Client: The target is Phage-Barnase-EndoU-ColicinE5/D-RelE like nuclease 2 domain-containing protein.

Target sequence: MAGQIDLVVVTLEDPDYVIQGWDDEIIALKEYHPINSRETYLVVVYKNEENGFVITSFMTTKPDKIIKRGIIWKKLPEK

Starting nanobody: DVQLQASGGGSVQAGGSLRLSCVASQNISSFYALGWYRQVPGSQRERVALIFRRLILYAGSVEGRFTISRDNAKNSIYLQMNNLKPEDSAVYYCRADYGNSYWGQGTQVTVSS

Predicted starting complex, target first:
Amino acid sequence: MAGQIDLVVVTLEDPDYVIQGWDDEIIALKEYHPINSRETYLVVVYKNEENGFVITSFMTTKPDKIIKRGIIWKKLPEK
Amino acid sequence: DVQLQASGGGSVQAGGSLRLSCVASQNISSFYALGWYRQVPGSQRERVALIFRRLILYAGSVEGRFTISRDNAKNSIYLQMNNLKPEDSAVYYCRADYGNSYWGQGTQVTVSS
Repeated sequence: MAGQIDLVVVTLEDPDYVIQGWDDEIIALKEYHPINSRETYLVVVYKNEENGFVITSFMTTKPDKIIKRGIIWKKLPEK
Repeated sequence: DVQLQASGGGSVQAGGSLRLSCVASQNISSFYALGWYRQVPGSQRERVALIFRRLILYAGSVEGRFTISRDNAKNSIYLQMNNLKPEDSAVYYCRADYGNSYWGQGTQVTVSS
């Protein structure tokens, strides 16, 4: 129970990218490094309001179309 | 670097209220994520209340009892804790994300039955 919800919340807490969605939606995107070397991103789409909610989440190996929508925030490299 | 100073903890009887404060050394209006976490010795730090841009999420165990808020003019985030229970006893940490994650030093909350 906690593990599935934790993955969505982890992506919200510590995304690699935050992308402009449609209307008041925002997209959080975080890369995973799976054991078999296939890069995979979790996509979390949420309504950006105090009383908002997570609309959907899904995995993708092709994040480029999402990123092209426009980056609002990008994780900084560690020093 | 961002520094966070947490305060407002203390001892209270079950059913009571406390308000935690966390003051940031920088303007918090540009932070992506803000939140409160708590930790009991021997356990992992757990999420309590989080703000992602404008979206607010609460842990199920505190929803309806706790309220997170922010005051950008005072560079502060708050946690109003009502109807406190003994299981809420923990060290509470504030967190802010501004490219990197920054943590406050923690403030102890102790709820007696």

Consultant: All structures and binding outcomes here are computed predictions, not measurements.

Client: What does Arg54Lys + Asp97Glu do, with residues numbered sequentially along each chain?

Consultant: It is predicted to be advantageous, and this design becomes the parent. In the binder's CDR2, lysine keeps arginine's backbone hydrogen bonds to target Asn48 and Glu50 and its packing against Asn48 and Glu49. In CDR3, Glu97 still puts a negative charge near target Asp14. These unchanged contacts do not explain the gain.

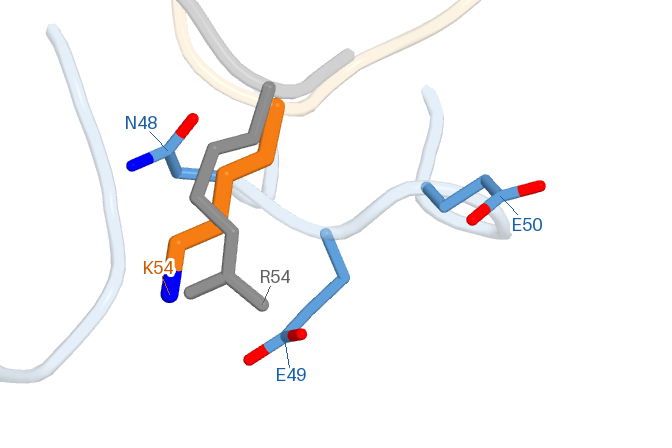
Arg54Lys beside target Asn48, Glu49 and Glu50, with the old side chain gray, the new one orange and target residues blue. Only one of the repeated predictions is pictured each time, with dashes for its possible hydrogen bonds; the text follows the consensus of the predictions, so the two can differ.

Client: How about Ile56Phe + Tyr98His?

Consultant: The modelled interaction gets much weaker. In the parent, Ile56 rests against target Glu50 and Tyr98 grazes target Trp73. The variant has no reliable placement, so its contacts are unknown. A phenyl ring may fit poorly where isoleucine sits, but either mutation could be responsible.

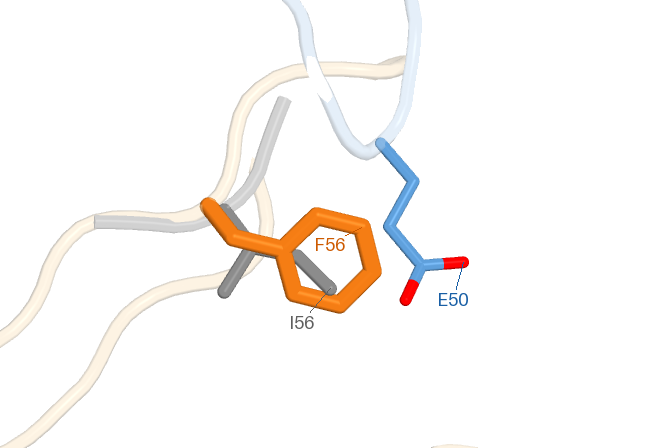
Ile56Phe overlaid on the parent's pose, near target Glu50.

Client: And Phe52Arg + Ile56Arg, both in CDR2?

Consultant: That pair is predicted to be severely damaging, with no dependable binding arrangement. The parent's Phe52 lies against Leu12 and Glu13 on a target helix. Arginines might seem suited to target Glu13 and Glu50, but flexible, charged side chains probably replace the existing nonpolar packing badly.

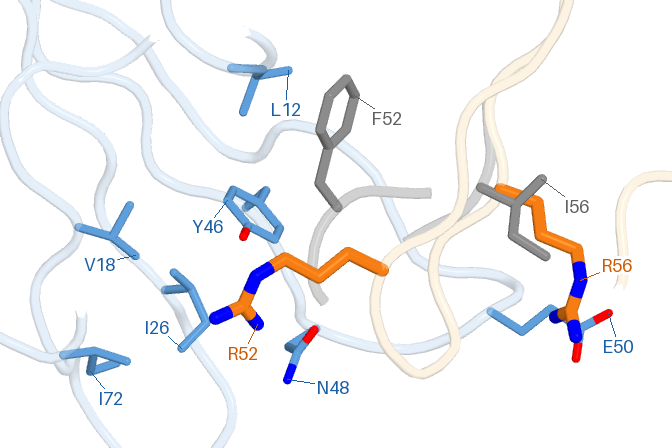
Phe52Arg + Ile56Arg overlaid on the parent's pose, with target residues including Leu12, Tyr46 and Glu50.

Client: What comes of Lys54Ser + Gly99Leu?

Consultant: A far weaker modelled interaction, of uncertain geometry. Serine could in principle keep the backbone hydrogen bonds of Lys54, but offers less surface to target Asn48 and Glu49. Leucine adds branched bulk where Gly99 only brushes target Trp73, Lys75 and Leu76. This round cannot separate the two effects.

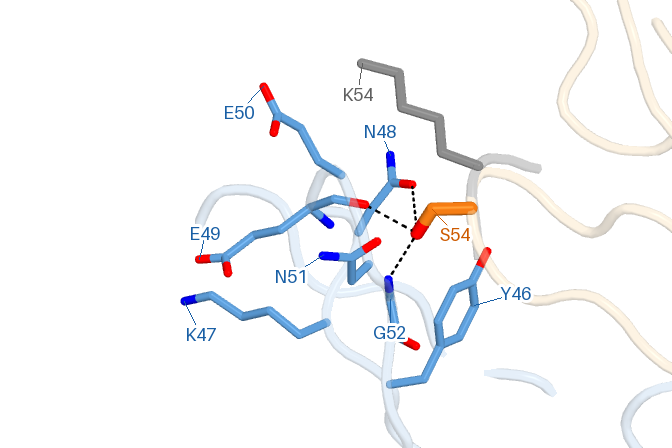
Lys54Ser beside the target stretch from Tyr46 to Gly52.

Client: Where does Tyr32Phe + Lys54Arg lead?

Consultant: It is predicted to be very damaging. The parent's Tyr32, in CDR1, hydrogen-bonds to the backbone of target Leu12 and nestles against Leu12, Pro15, Val18 and Trp73. The variant cannot be placed with confidence. Since Arg54 simply restores the starting residue, suspicion falls more on Phe32.

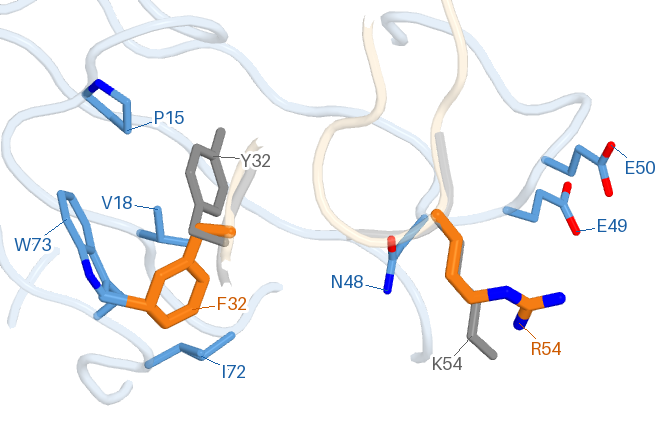
Tyr32Phe + Lys54Arg, with target residues including Pro15, Val18, Asn48 and Trp73.

Client: What happens with Phe52Leu + Leu55Ile?

Consultant: Predicted binding falls sharply, leaving no trustworthy pose. In the parent, Phe52 covers target Leu12 and Glu13, while Leu55 sits against target Tyr46 and Gly52. Both replacements are still hydrophobic, so shape probably matters: one removes a flat ring, and the other moves a branch closer to the backbone.

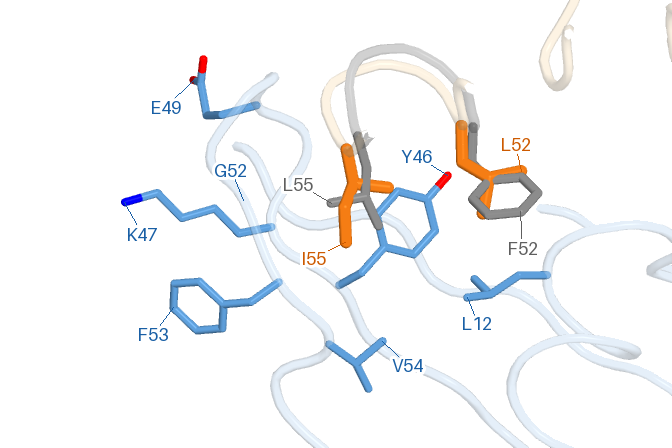
Phe52Leu + Leu55Ile overlaid on the parent's pose, with target residues including Leu12, Tyr46, Gly52 and Phe53.

Client: What about Tyr32Phe + Asn100Ile?

Consultant: Again the modelled interaction gets much weaker, and no clear pose emerges. Binder Asn100 has no stable contact to lose, and Phe32 recurs from an earlier damaging pair. Perhaps a large ring is unfavorable here when it lacks a hydroxyl to pair with the target, although neither round isolates that mutation.

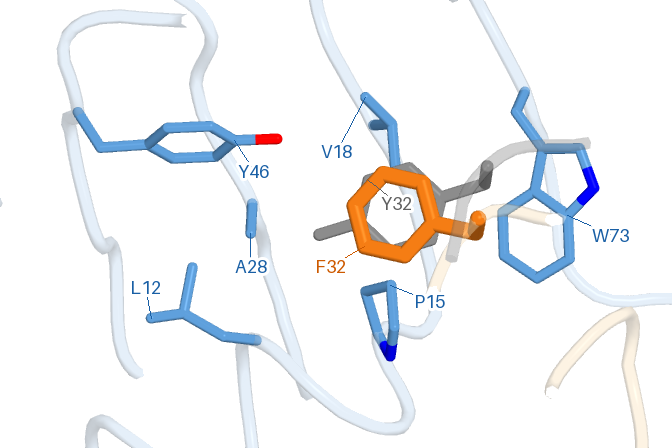
Tyr32Phe among target residues including Leu12, Pro15, Val18 and Trp73.

Client: And Leu50Gly + Tyr98Arg?

Consultant: This is predicted to be damaging. Glycine gives up the light contact of binder Leu50 with target Val9 and Glu13, while Arg98 only skims target Trp73, as tyrosine does. A new hydrogen bond from binder Tyr32 to target Tyr46 does not compensate. Glycine may leave CDR2 less well supported.

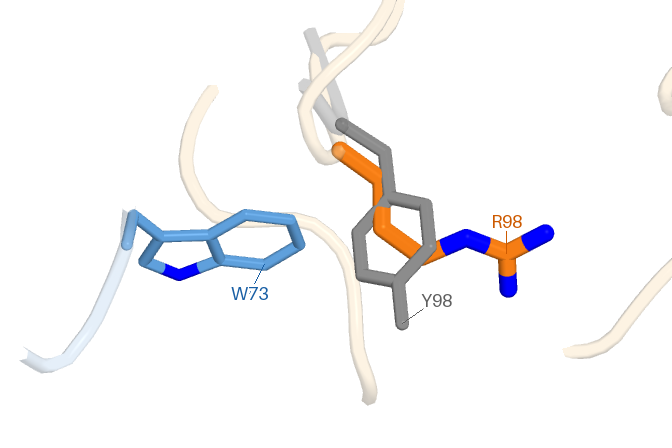
Tyr98Arg next to target Trp73.

Client: How does Arg53Trp + Asn100Phe fare?

Consultant: The modelled interaction gets far weaker, and the binder's position becomes uncertain. The parent's Arg53 lies at the fringe of target Tyr46, Asn48 and Ile72, and Asn100 has no lasting partner. Lost contacts therefore explain little, though the large rings might crowd the interface or distort the binder's loops.

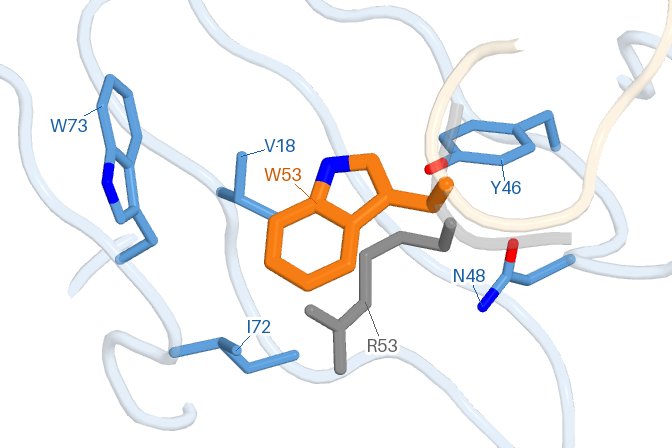
Arg53Trp near target residues including Tyr46, Asn48 and Ile72.

Client: What is the effect of Leu50Tyr + Tyr98Phe?

Consultant: It is predicted to be strongly damaging. Both original residues meet the target only lightly, Leu50 at target Val9 and Glu13 and Tyr98 at target Trp73. With no credible pose for the variant, the contacts do not reveal why the loss is so large.

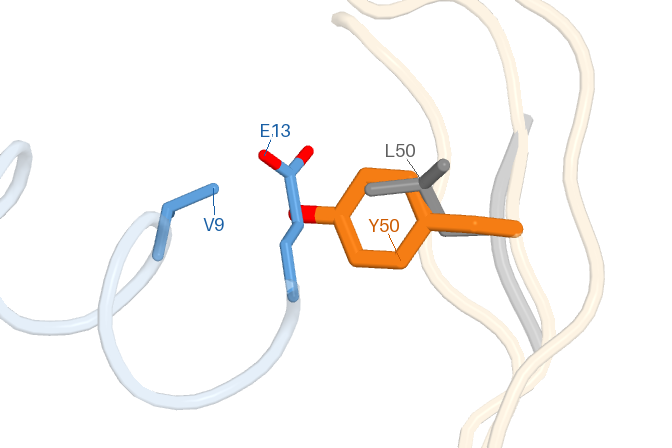
Leu50Tyr facing target Val9 and Glu13.

Client: And Tyr32Thr + Gly99Gln?

Consultant: The modelled interaction gets stronger, and both mutations pass into the parent. Gln99 packs against target Trp73, Lys75 and Leu76, which glycine hardly reaches, and hydrogen-bonds to the backbone of Lys74 and Leu76. An amide suits exposed backbone because it can both donate and accept hydrogen bonds.

Thr32 keeps only the contact with target Trp73, so tyrosine's ring and hydrogen bond are dispensable in this combination. Binder Ala33 now meets target Glu13, and binder Arg95 trades its hydrogen bond to that residue's backbone for a salt bridge. Glutamine seems the likelier source of the gain, but it is not tested alone.

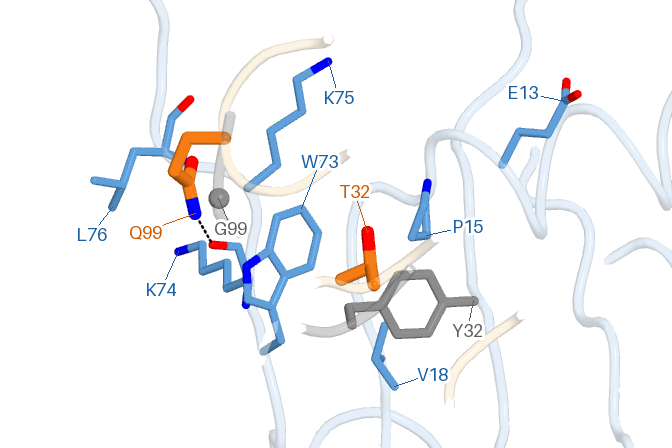
Tyr32Thr + Gly99Gln, with target residues including Glu13, Trp73, Lys74, Lys75 and Leu76.

Client: What does Phe52Asp + Glu97Asp do?

Consultant: Predicted binding is much weaker, with no settled arrangement. Asp52 replaces the ring lying on target Leu12 and Glu13 with a small acid, probably losing packing and repelling Glu13. Asp97 retains the negative charge that the parent holds near target Asp14. Arginine, leucine and aspartate at binder position 52 all accompany large losses, which suggests the ring matters.

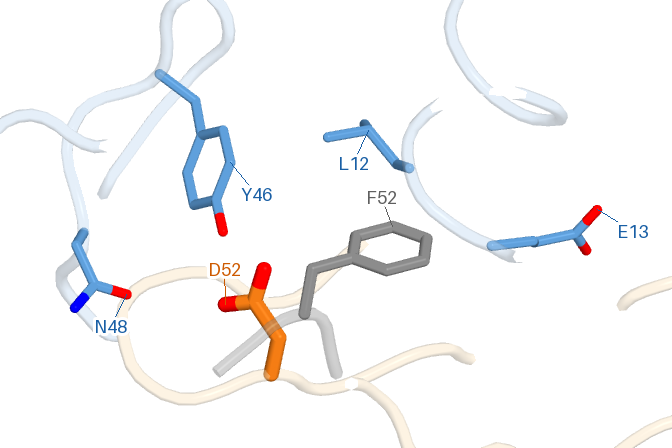
Phe52Asp overlaid on the parent's pose, near target Leu12, Glu13, Tyr46 and Asn48.

Client: How about Ala33Val + Gln99Gly?

Consultant: That combination is predicted to be highly damaging, and its geometry is unresolved. Glycine has no side chain to reproduce glutamine's packing and hydrogen bonds along target Trp73 to Leu76. Valine may also be too bulky where Ala33 touches target Glu13.

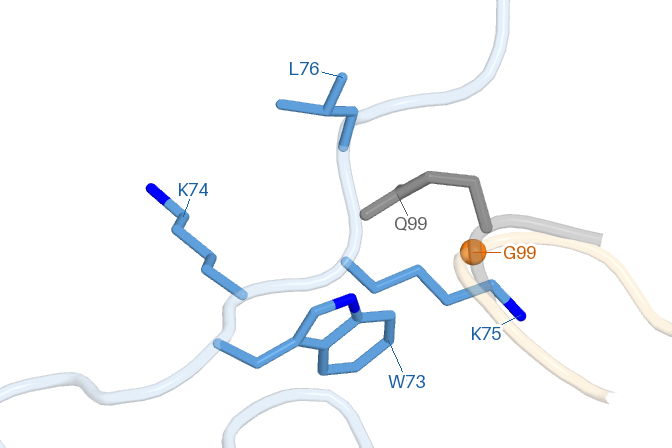
Gln99Gly overlaid on the parent's pose, beside target Trp73, Lys74, Lys75 and Leu76.

Client: Where does Leu50Trp + Tyr98Phe lead?

Consultant: To a weaker modelled interaction. Trp50 makes fuller contact with target Val9 than leucine does, and binder Arg95 gains packing against target Glu13. However, Phe98 only grazes target Trp73, on which the parent's Tyr98 now rests, and Gln99 loses its packing with target Lys75. The gains at the helix may come at the expense of CDR3's fit.

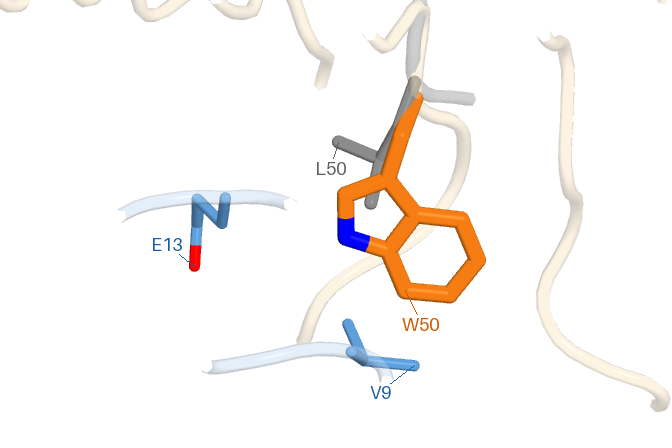
Leu50Trp facing target Val9 and Glu13.

Client: What comes of Ser30Asn + Glu97His?

Consultant: It is predicted to be highly advantageous, and this becomes the parent. His97 hydrogen-bonds to target Asp14, where glutamate sets one negative charge beside another. Binder Arg95 also exchanges its salt bridge with target Glu13 for packing and a hydrogen bond to that residue's backbone. Neither serine nor asparagine at position 30 holds a steady contact, so replacing repulsion with a hydrogen bond at 97 is the probable explanation, though the mutations are not separated.

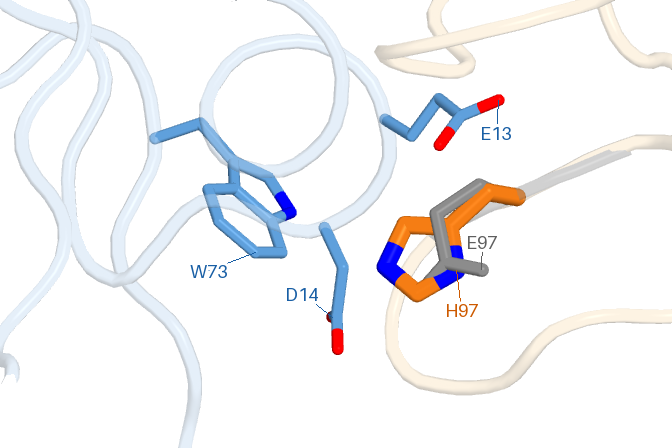
Glu97His with target Glu13, Asp14 and Trp73.

Client: And Ile56Tyr + Gln99Glu?

Consultant: The modelled interaction gets much weaker, and the variant's contacts cannot be read reliably. Glutamate has nearly glutamine's shape but lacks its hydrogen-bond donor, which may spoil the pairing with the backbone of target Lys74 and Leu76. Tyrosine, like phenylalanine and arginine earlier, may also be too large where Ile56 meets target Glu50.

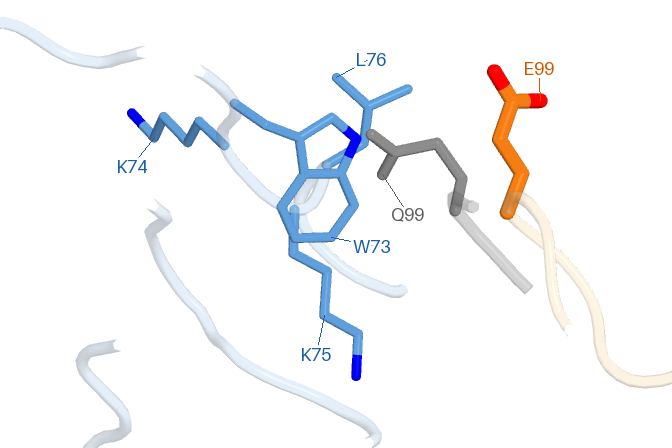
Gln99Glu beside target Trp73, Lys74, Lys75 and Leu76.

Client: What happens with Lys54Arg + Tyr98Phe?

Consultant: The pair is predicted to be tolerated, with essentially no change, so the parent stays. Arg54 keeps the same backbone hydrogen bonds and packing along target Asn48 to Glu50. Phe98 still lies against target Trp73, and His97 adds packing with target Asp14. Tyrosine's hydroxyl thus seems unnecessary here, hinting that the earlier losses involving Tyr98Phe owe more to the mutations at position 50.

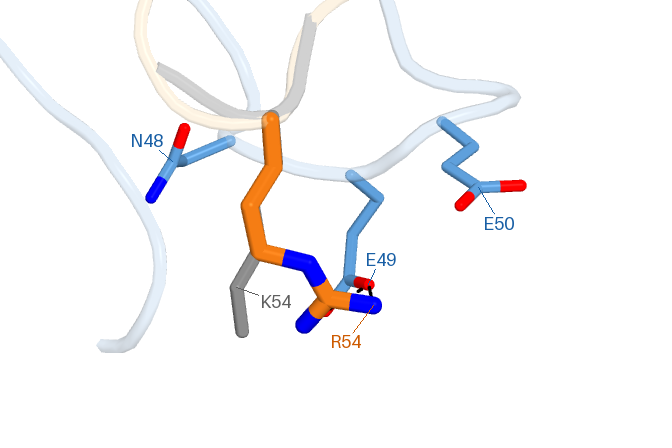
Lys54Arg beside target Asn48, Glu49 and Glu50.

Client: How does Leu55Pro + Gln99Gly fare?

Consultant: It is predicted to be severely damaging, with no convincing pose. The parent's Leu55 fits against target Tyr46, Gly52 and Phe53. Proline would shorten that reach and constrain the backbone beside the hydrogen bonds of Lys54, while glycine again removes the amide at 99. Either could account for the loss.

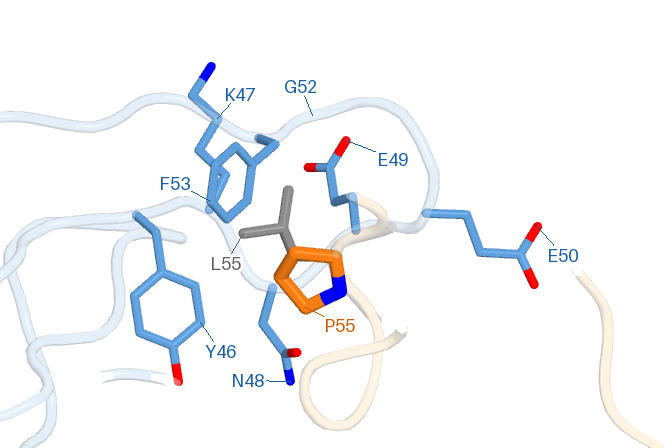
Leu55Pro with target residues including Tyr46, Asn48, Gly52 and Phe53.

Client: Which design is best overall?

Consultant: The current parent, carrying Ser30Asn + Tyr32Thr + Arg54Lys + Asp97His + Gly99Gln relative to the start. Its modelled interaction is far stronger than the starting nanobody's, and its interface is predicted with confidence.

Final nanobody: DVQLQASGGGSVQAGGSLRLSCVASQNISNFTALGWYRQVPGSQRERVALIFRKLILYAGSVEGRFTISRDNAKNSIYLQMNNLKPEDSAVYYCRAHYQNSYWGQGTQVTVSS

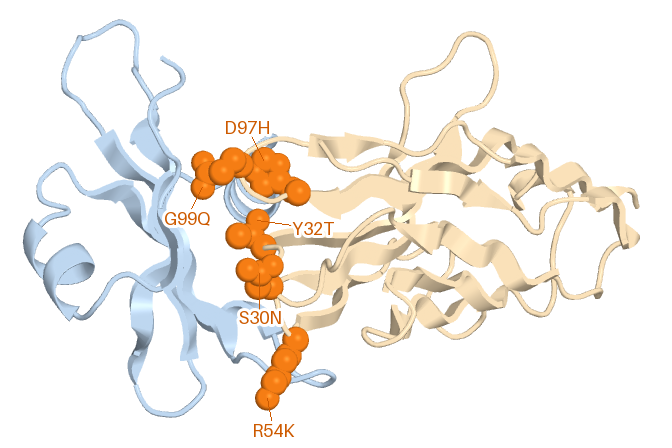
The whole final complex, with the target pale blue, the binder pale orange and side chains that differ from the start as orange spheres.

Client: So what does this target want from a binder?

Consultant: The predictions favor complementary partners for its acidic residues and exposed backbone, although paired mutations make each individual preference an inference. In CDR3, they favor histidine at 97 to hydrogen-bond with target Asp14, and glutamine at 99 to reach the backbone of target Lys74 and Leu76. Tyrosine or phenylalanine at 98 joins Thr32 against target Trp73. Target Glu13 is held by binder Tyr37, Arg47 and Arg95, with Arg47 also forming a salt bridge to target Asp6, though no round varies those three.

In CDR2, the predictions favor keeping precise hydrophobic shapes: Phe52 on the target helix, Leu55 against target Tyr46, Gly52 and Phe53, and Ile56 on target Glu50. Position 54 accepts lysine or arginine, with its backbone supplying the hydrogen bonds.

They argue against acids at 52, 97 or 99, a return to glycine at 99, phenylalanine at 32, larger residues at 56, and glycine or aromatic rings at 50. Hydrophobic bulk added at the margins brings no predicted benefit here, whereas the most readily explained gains accompany polar side chains that meet a specific partner.